Researcher: How can a small helical binder grip a surface that mixes aromatic rings, prolines and methionines with scattered charges? It has to cover the greasy parts without stranding a charge. The target is a cytochrome c domain-containing protein from Campylobacterales.

Target sequence: MKKAGLIFLALLACALNANSKNADWLPKGESVGVFEYVPNNPMSPAAFSTIDSKTLNANQKKGQKIYSRWCEACHGEGMPGTNALAVVYKGQDIPALLEDRTDLSVDLVKVFVRYGKHSMPFFRKTEISDEELQYLGEYLSRNYK

Starting binder, 77 residues: MLEEILKYFEKVIKYLFKNNIELDEDFERDIINFFLYVVRKYKEDPDDDSPLILFLKWLSARLGIDPDKFFELIEKQ

The predicted pose of the binder on its target:
């Protein structure tokens, strides 16, 4: 615990100094243990969707925007949701990246978004409206079998 | 917005220390990654507070605390 607290304090100090125009304030290289697993490119698209919007219909494009705003933070590559699902699905042929799933129906997406699950928070209608949730569901179910 | 974001991160750290929350390597990694994501999104859109809101919502769920109660606890730090 105390070693982890010192790491948080070091990150806070680095963040206070990173009021500059770029994101190079992050420690780089092998000498900064836990920092070497934080992508030097979290300011790059590492957490961002790789799904080309040109492959999406109009409703799915709207859903992709909702995904980017409310889901990508946790379900992007290297983020808490993806990390948790990677553990849950270890040894199974089920991708941890949510956007790669083929088993998410619109209704299933709505259930998880409205109720949450364990460390996944729920979202209220004031955060993601019912209309937005329908679009999000259509995006995430685009490859539903 | 950056000053406000850093203010909330300081409050979160104070809360975690005061309440002796156990931070294993996976939890610490996830907090670090989320913090960096919030900073990145602030640079892209300084007027959008949804990344910070998401951070606090995720943390409340991870700690098993009602999000409204958690937001209140953090504000008081």
């Amino acid at each position: 615990m105390k070693k982890a607290g010192l790491i948080f304090l070091a990150l806070l100090a680095c963040a206070l100094n990173a009021n500059s125009k770029n994101a190079d304030w992050l420690p780089k290289g092998e000498s900064v243990g836990v920092f070497e697993y934080v992508p030097n490119n979290p300011m790059s698209p590492a957490a961002f969707s790789t799904i080309d919007s040109k492959t999406l219909n109009a409703n799915q494009k709207k859903g992709q925007k909702i995904y980017s705003r409310w889901c990508e933070a946790c379900h992007g590559e290297g983020m808490p949701g993806t990390n948790a699902l990677a553990v849950v699905y270890k040894g199974q042929d089920i991708p941890a990246l949510l956007e790669d799933r083929t088993d998410l129906s619109v209704d299933l997406v709505k259930v998880f978004v409205r109720y949450g699950k364990h460390s996944m928070p729920f979202f209220r209608k004031t955060e993601i409206s019912d209309e937005e949730l329908q679009y999000l569901g259509e995006y995430l179910s685009r490859n539903y079998k | 917005m950056l000053e406000e974001i850093l203010k909330y991160f300081e409050k979160v750290i104070k809360y975690l220390f005061k309440n002796n929350i156990e931070l294993d390597e996976d939890f610490e990694r996830d907090i670090i990654n989320f913090f960096l994501y919030v900073v990145r999104k602030y640079k892209e859109d300084p007027d959008d507070d949804s990344p910070l809101i998401l951070f606090l919502k995720w943390l409340s769920a991870r700690l098993g605390i009602d999000p409204d109660k958690f937001f209140e606890l953090i504000e008081k730090q």

Modeller: Every structure and effect here comes from comparing computed models, and none is measured. Substitutions are always in the binder, and each design is compared with the current lead, initially the starting sequence.

Researcher: Does E3→P with F34→M weaken the interaction?

Modeller: No, the predicted interaction tightens, making this the current lead. Position 3 has no lasting contact either way. M34, in helix 2, keeps phenylalanine's contacts with target A73, C74 and P80 as the binder shifts. A flexible side chain may fit there better, but neither substitution is isolated.

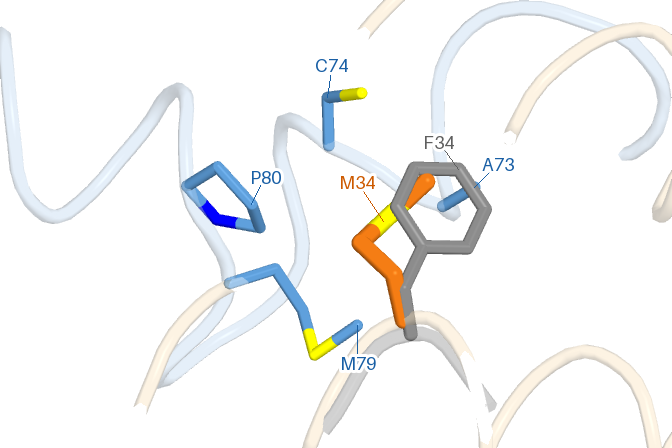
F34→M beside target A73, C74, M79 and P80, with the old side chain gray, the new one orange and the target blue. Each close-up shows one of several predicted models, with close polar atoms joined by dashes; some don't hold up in repeat predictions, and the text doesn't count them.

Researcher: Would you expect D30→Q, S50→A and A61→S to help engagement?

Modeller: No, they should hinder it greatly. Q30 loses aspartate's hydrogen bond to target N83. In helix 3, A50 keeps its contacts, while the more polar S61 holds target S119 but loses P121. Either loss could matter.

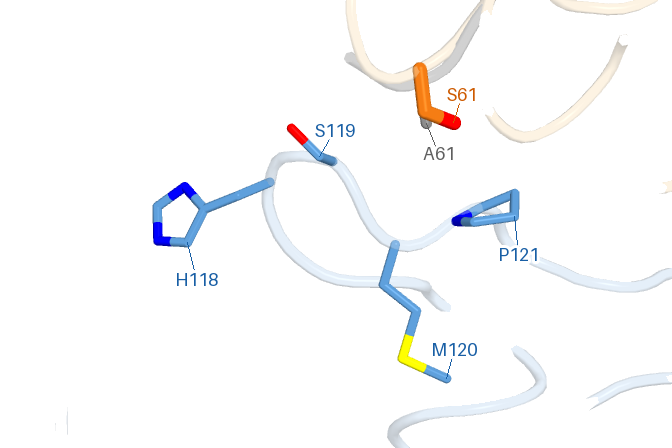
A61→S beside target S119 and P121.

Researcher: What is your best estimate for E10→R with L36→K?

Modeller: Much weaker binding, by this estimate. In the lead, E10 touches target F8, and L36 meets target P42 and M43. The variant has no reliable placement, so the contacts cannot say why.

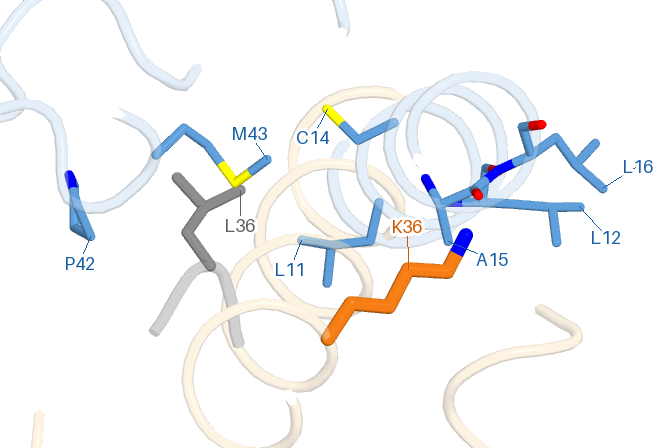
L36→K overlaid on the lead's pose, near target P42 and M43.

Researcher: What happens to affinity with E10→R, L36→K and A61→S together?

Modeller: Predicted affinity falls steeply, again without a trustworthy arrangement. The other two substitutions already do that, so this says little about serine.

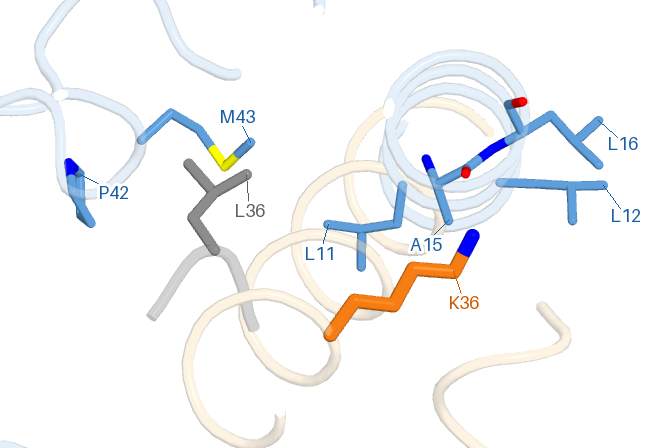
L36→K overlaid on the lead's pose, near target L16, P42 and M43.

Researcher: Are L36→E, D48→G and D68→F predicted to strengthen or weaken binding?

Modeller: Predicted to weaken it. The binder moves, and E36 only grazes target M43 and nearby residues. G48 loses a salt bridge to target R69, and F68 trades one with target R124 for simple packing. Those lost charge pairs plausibly contribute.

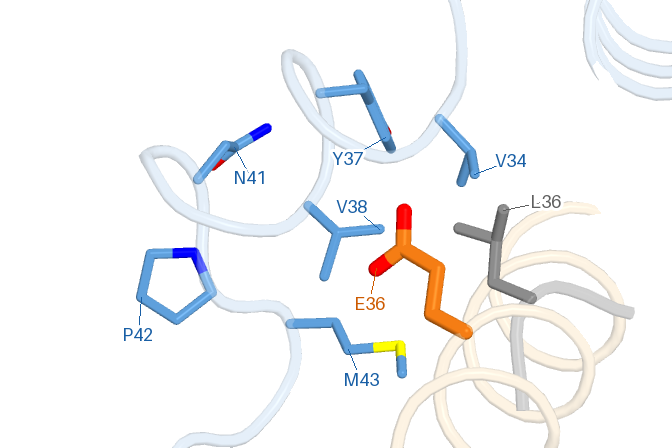
L36→E near target V38, N41 and M43.

Researcher: Does combining L6→F, E28→K and I53→F weaken the interaction?

Modeller: No, it tightens in the prediction, and this becomes the current lead. As the binder resettles, position 6 in helix 1 exchanges target L12 and A15 for the rings of target F8 and F35. Position 28 moves from target I7 to W25, which binder L23 and I31 also reach. F53 keeps target W70 and adds E127. More packing against aromatic rings may explain the gain, with credit undivided.

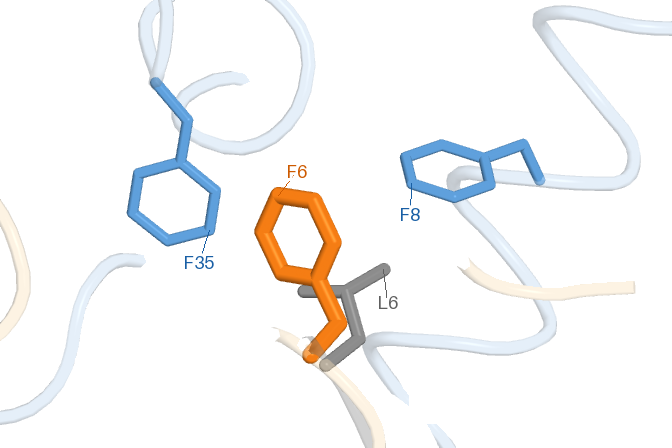
L6→F beside target F8 and F35, with the old binder overlaid on the new pose.

Researcher: Would you expect L36→K with A61→S to help?

Modeller: No, they should hinder engagement severely. The binder docks differently, with position 36 leaving target F35 and S44, and position 61 leaving target S119 and P121. Both replace a nonpolar side chain with a polar one.

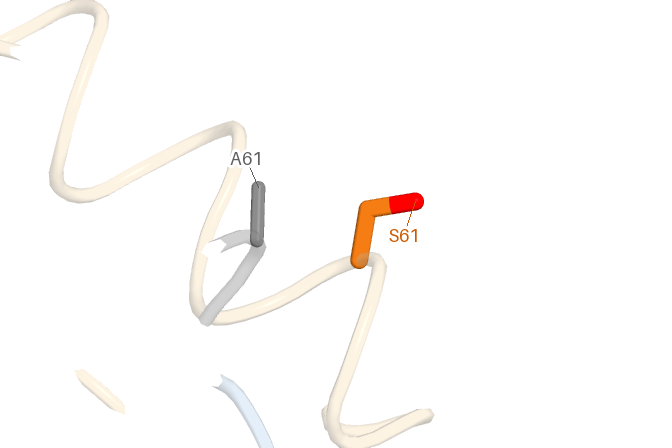
A61→S with the old binder overlaid on the new pose and no target residue near enough to draw.

Researcher: How would you estimate the effect of I32→A with S50→A?

Modeller: Binding is preserved, by this estimate, and the lead stays. Position 32 gives up target W25, L26, P27 and M43 for P39 as the binder shifts, while position 50 remains marginal. The contacts don't explain why losing so much packing is tolerated.

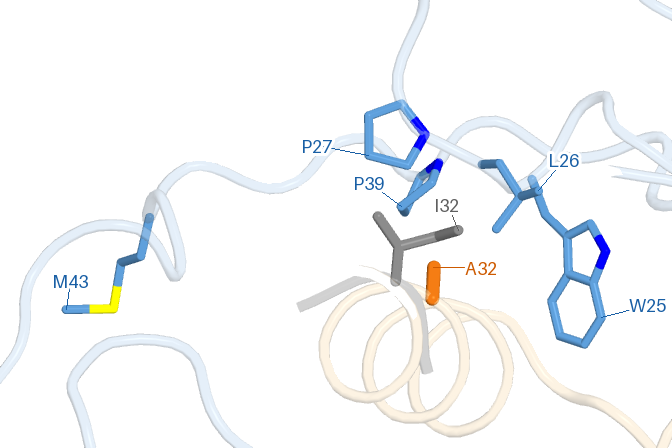
I32→A among target W25, L26, P27, P39 and M43.

Researcher: What happens to affinity with F35→M and L36→K?

Modeller: Modelled affinity drops sharply, and no dependable complex emerges. In the lead, binder F35 and L36 both rest against the target's own F35, so the pair may strip that ring of its nonpolar cover.

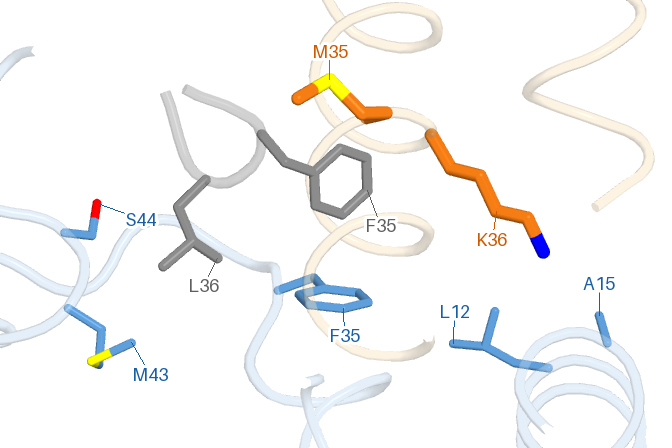
F35→M and L36→K overlaid on the lead's pose, near target F35, M43 and S44.

Researcher: Is L36→K with S50→A predicted to strengthen or weaken binding?

Modeller: Neither; predicted binding stays about the same. K36 leaves target F35 and S44 and just brushes M43, and A50 skims target R69. Lysine can thus be tolerated on this lead, which points suspicion at its earlier partners, A61→S and F35→M, at least in combination with it.

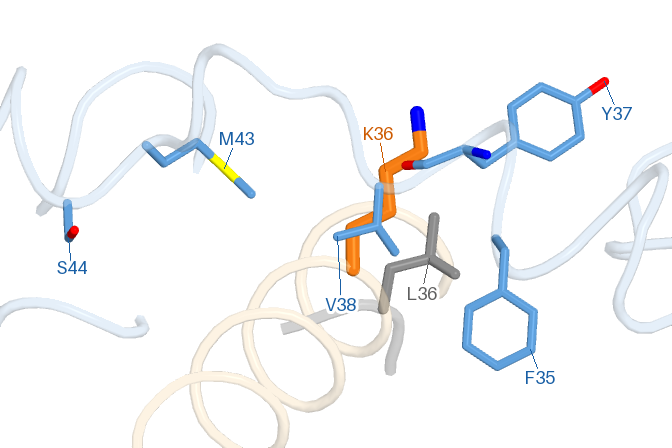
L36→K near target F35, M43 and S44.

Researcher: Do M1→I, I31→V and R40→I weaken the interaction?

Modeller: Yes, greatly in the prediction, leaving the binder's position uncertain. In the lead, M1 has no lasting contact, I31 lies against target W25, and R40 skirts the target's P45 to F48 loop. Shortening I31 might loosen its hold, but the cause is unresolved.

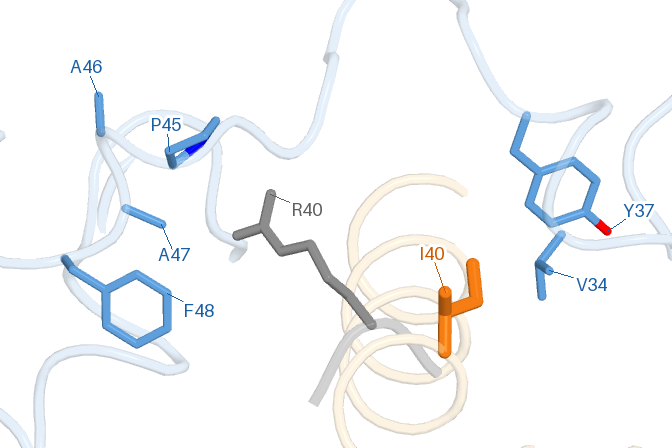
R40→I near target P45, A46, A47 and F48.

Researcher: Would you expect L36→K with K43→L to help?

Modeller: No, predicted engagement seems unaffected. Position 43 stays off the interface. K36 trades target F35 and S44 for M43, perhaps using the hydrocarbon part of its side chain.

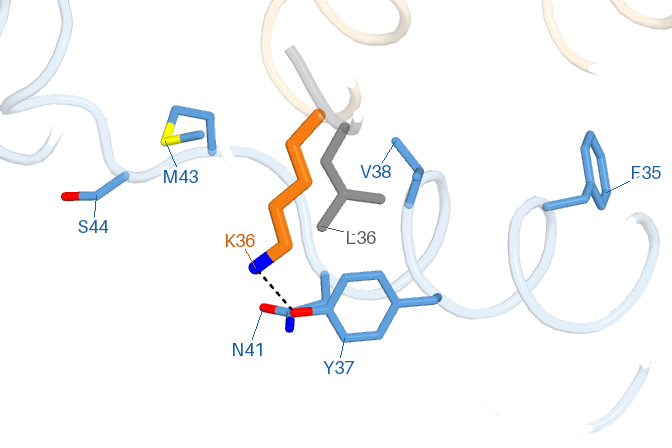
L36→K beside target F35, M43 and S44.

Researcher: What is your estimate for E10→L, L23→F and I31→R?

Modeller: Binding weakens greatly, by this estimate. Position 10 has no lasting contact before or after, but positions 23 and 31 both lose target W25 as the binder moves. That tryptophan may need closely fitting aliphatic partners, which a ring and a charge replace poorly.

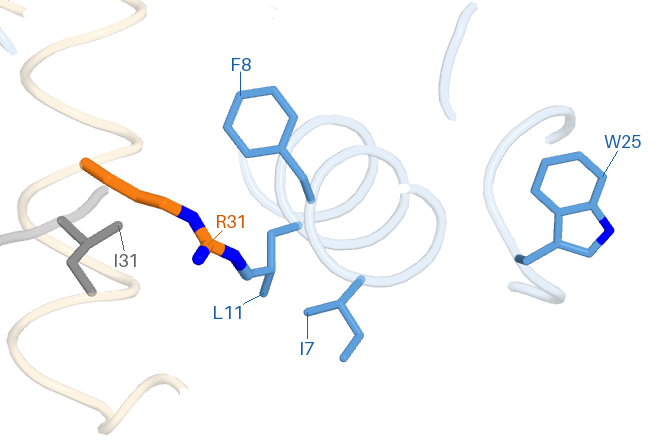
I31→R with target I7, F8, L11 and W25.

Researcher: What happens to affinity with K28→W and K41→N?

Modeller: Predicted affinity falls. W28 loses target W25, N41 loses target F48, and binder L23 and I31 also slip off W25. Lysine's long, flexible chain can lie along a ring, which a bulky tryptophan or short asparagine may not manage here.

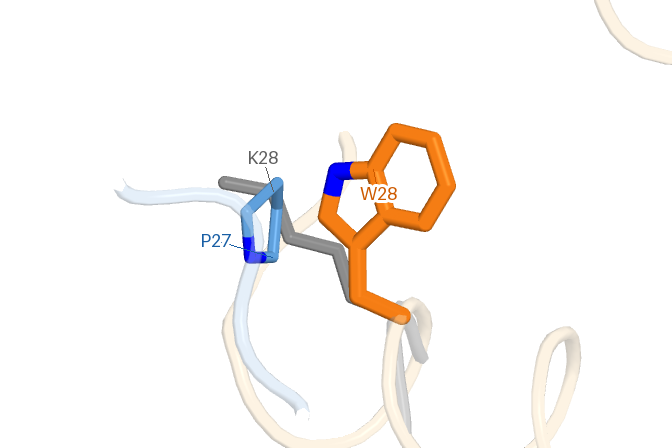
K28→W near target P27, with the old binder overlaid on the new pose.

Researcher: Is F6→L with K43→L predicted to strengthen or weaken binding?

Modeller: Predicted to weaken it greatly, with no credible docking. K43→L was tolerated alongside L36→K, so the likelier cause is removing the ring that meets target F8 and F35. Earlier leads managed with leucine, so the need seems specific to this one.

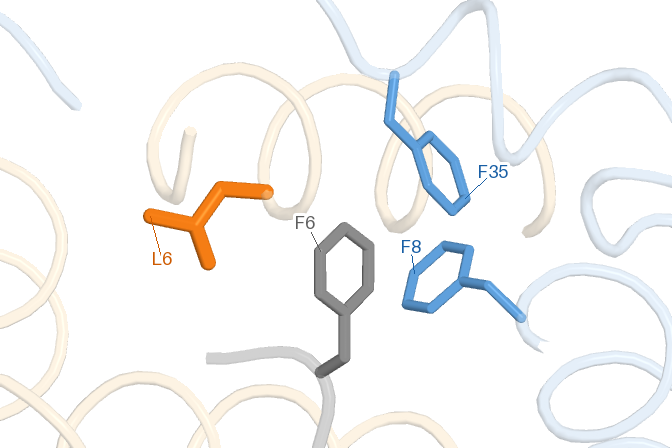
F6→L overlaid on the lead's pose, beside target F8 and F35.

Researcher: Do L2→F, M34→W and D68→N weaken the interaction?

Modeller: Yes, the modelled interaction weakens. Position 2 stays clear. W34 adds target M79 to methionine's contacts, but binder N33 loses M79 and binder Y37 loses its hydrogen bond to target E72, suggesting crowding. Neutral N68 also gives up the salt bridge to target R124.

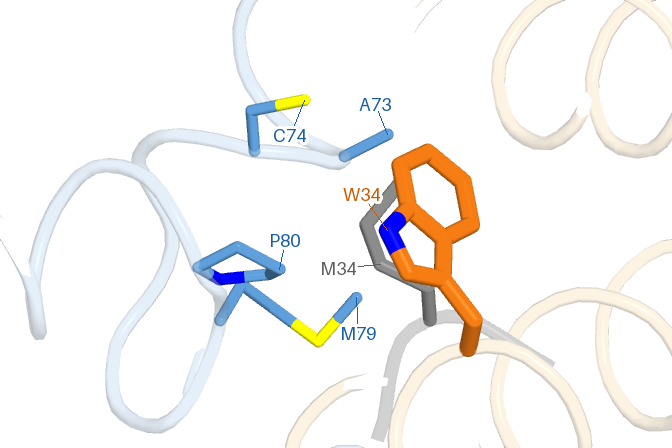
M34→W beside target A73, C74, M79 and P80.

Researcher: Would you expect L2→V, F17→L and A61→L to help?

Modeller: No, they should hinder engagement. Position 2 remains clear, and L17 loses a light touch around target W25 and L26. L61 keeps target S119 and P121, but binder K57 loses target F123 and binder W58 loses target C74. The larger side chain may prop helix 3 away.

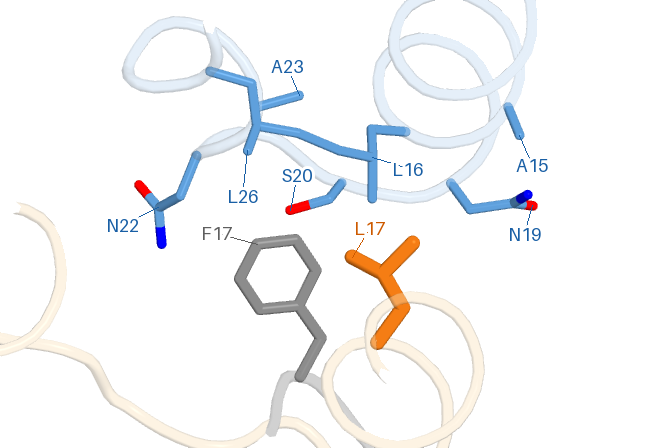
F17→L near target N22, A23 and L26.

Researcher: What do you estimate for R29→K, K57→R and R62→K?

Modeller: Far weaker binding, by this estimate, although every charge is preserved. K29 loses target N83, while K62 retains target S119. R57 keeps the salt bridge to target E127 and the hydrogen bond to target F122's backbone, but loses packing with target F123 and E127. Shape seems to matter alongside charge.

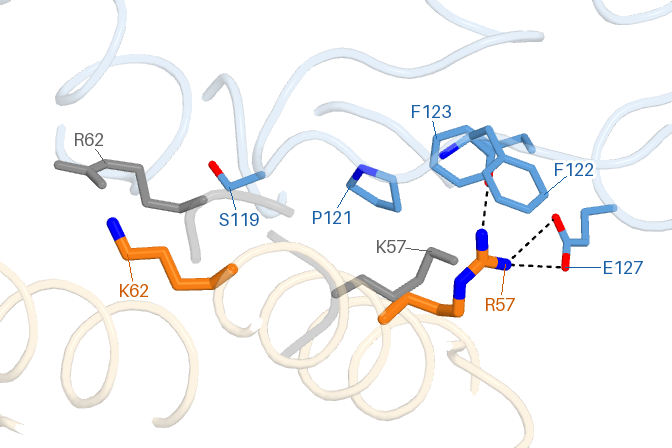
K57→R and R62→K beside target S119, P121, F122, F123 and E127.

Researcher: What happens to affinity with F17→H, I31→R and Y37→K?

Modeller: Predicted affinity falls. H17 loses its light contacts and R31 leaves target W25. K37 turns tyrosine's hydrogen bond with target E72 into a salt bridge and bonds to target A47's backbone, but loses target F48. The binder shifts, taking F6 off both target rings, and the new polar contacts apparently cannot compensate.

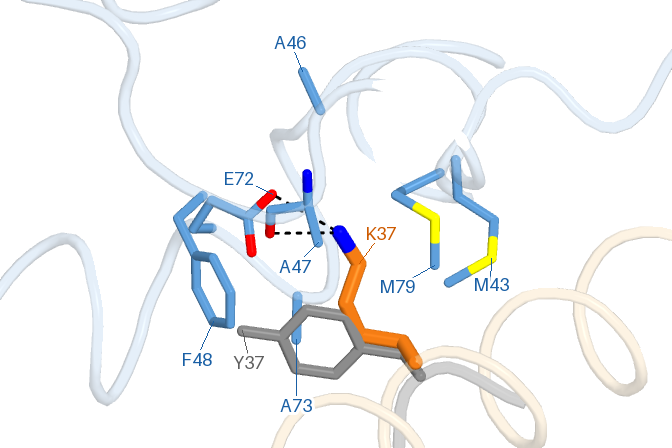
Y37→K among target A47, F48, E72, A73 and M79.

Researcher: Which design is best overall?

Modeller: The current lead, carrying E3→P, L6→F, E28→K, F34→M and I53→F. It is predicted to bind better than the start, with a confidently modelled interface.

Final sequence: MLPEIFKYFEKVIKYLFKNNIELDEDFKRDIINMFLYVVRKYKEDPDDDSPLFLFLKWLSARLGIDPDKFFELIEKQ

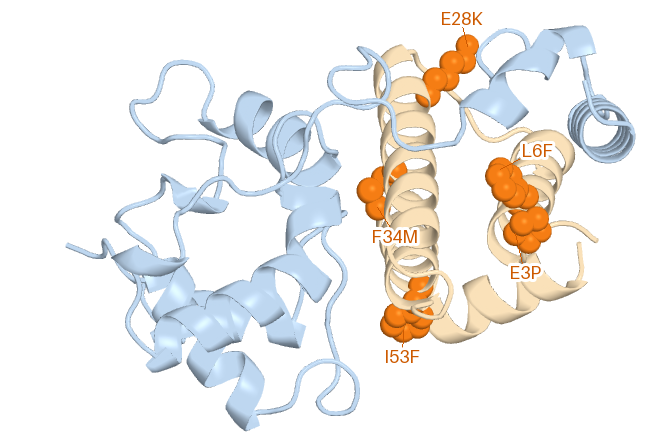
The final complex, with the target pale blue, the binder pale orange and changed side chains as orange spheres.

Researcher: So what does this target want from a binder?

Modeller: The predictions favor covering its aromatic rings, though substitutions came in groups and individual roles are inferred. Binder F6 and F35 meet target F35, binder L23, K28 and I31 surround target W25, and binder F53 meets target W70. They also favor flexible methionine at binder position 34, tyrosine at 37 and small, nonpolar alanine at 61. The polar links to keep are binder D30 to target N83, Y37 to target E72, K57 to target E127, and D68 to target R124.

Binder positions 32, 43 and 50 look more forgiving, and 36 tolerates lysine only in some combinations. The predictions argue against charge at 31, extra bulk at 34 or 61, serine at 61, removing the rings at 6 or 35, and assuming that lysine and arginine are interchangeable.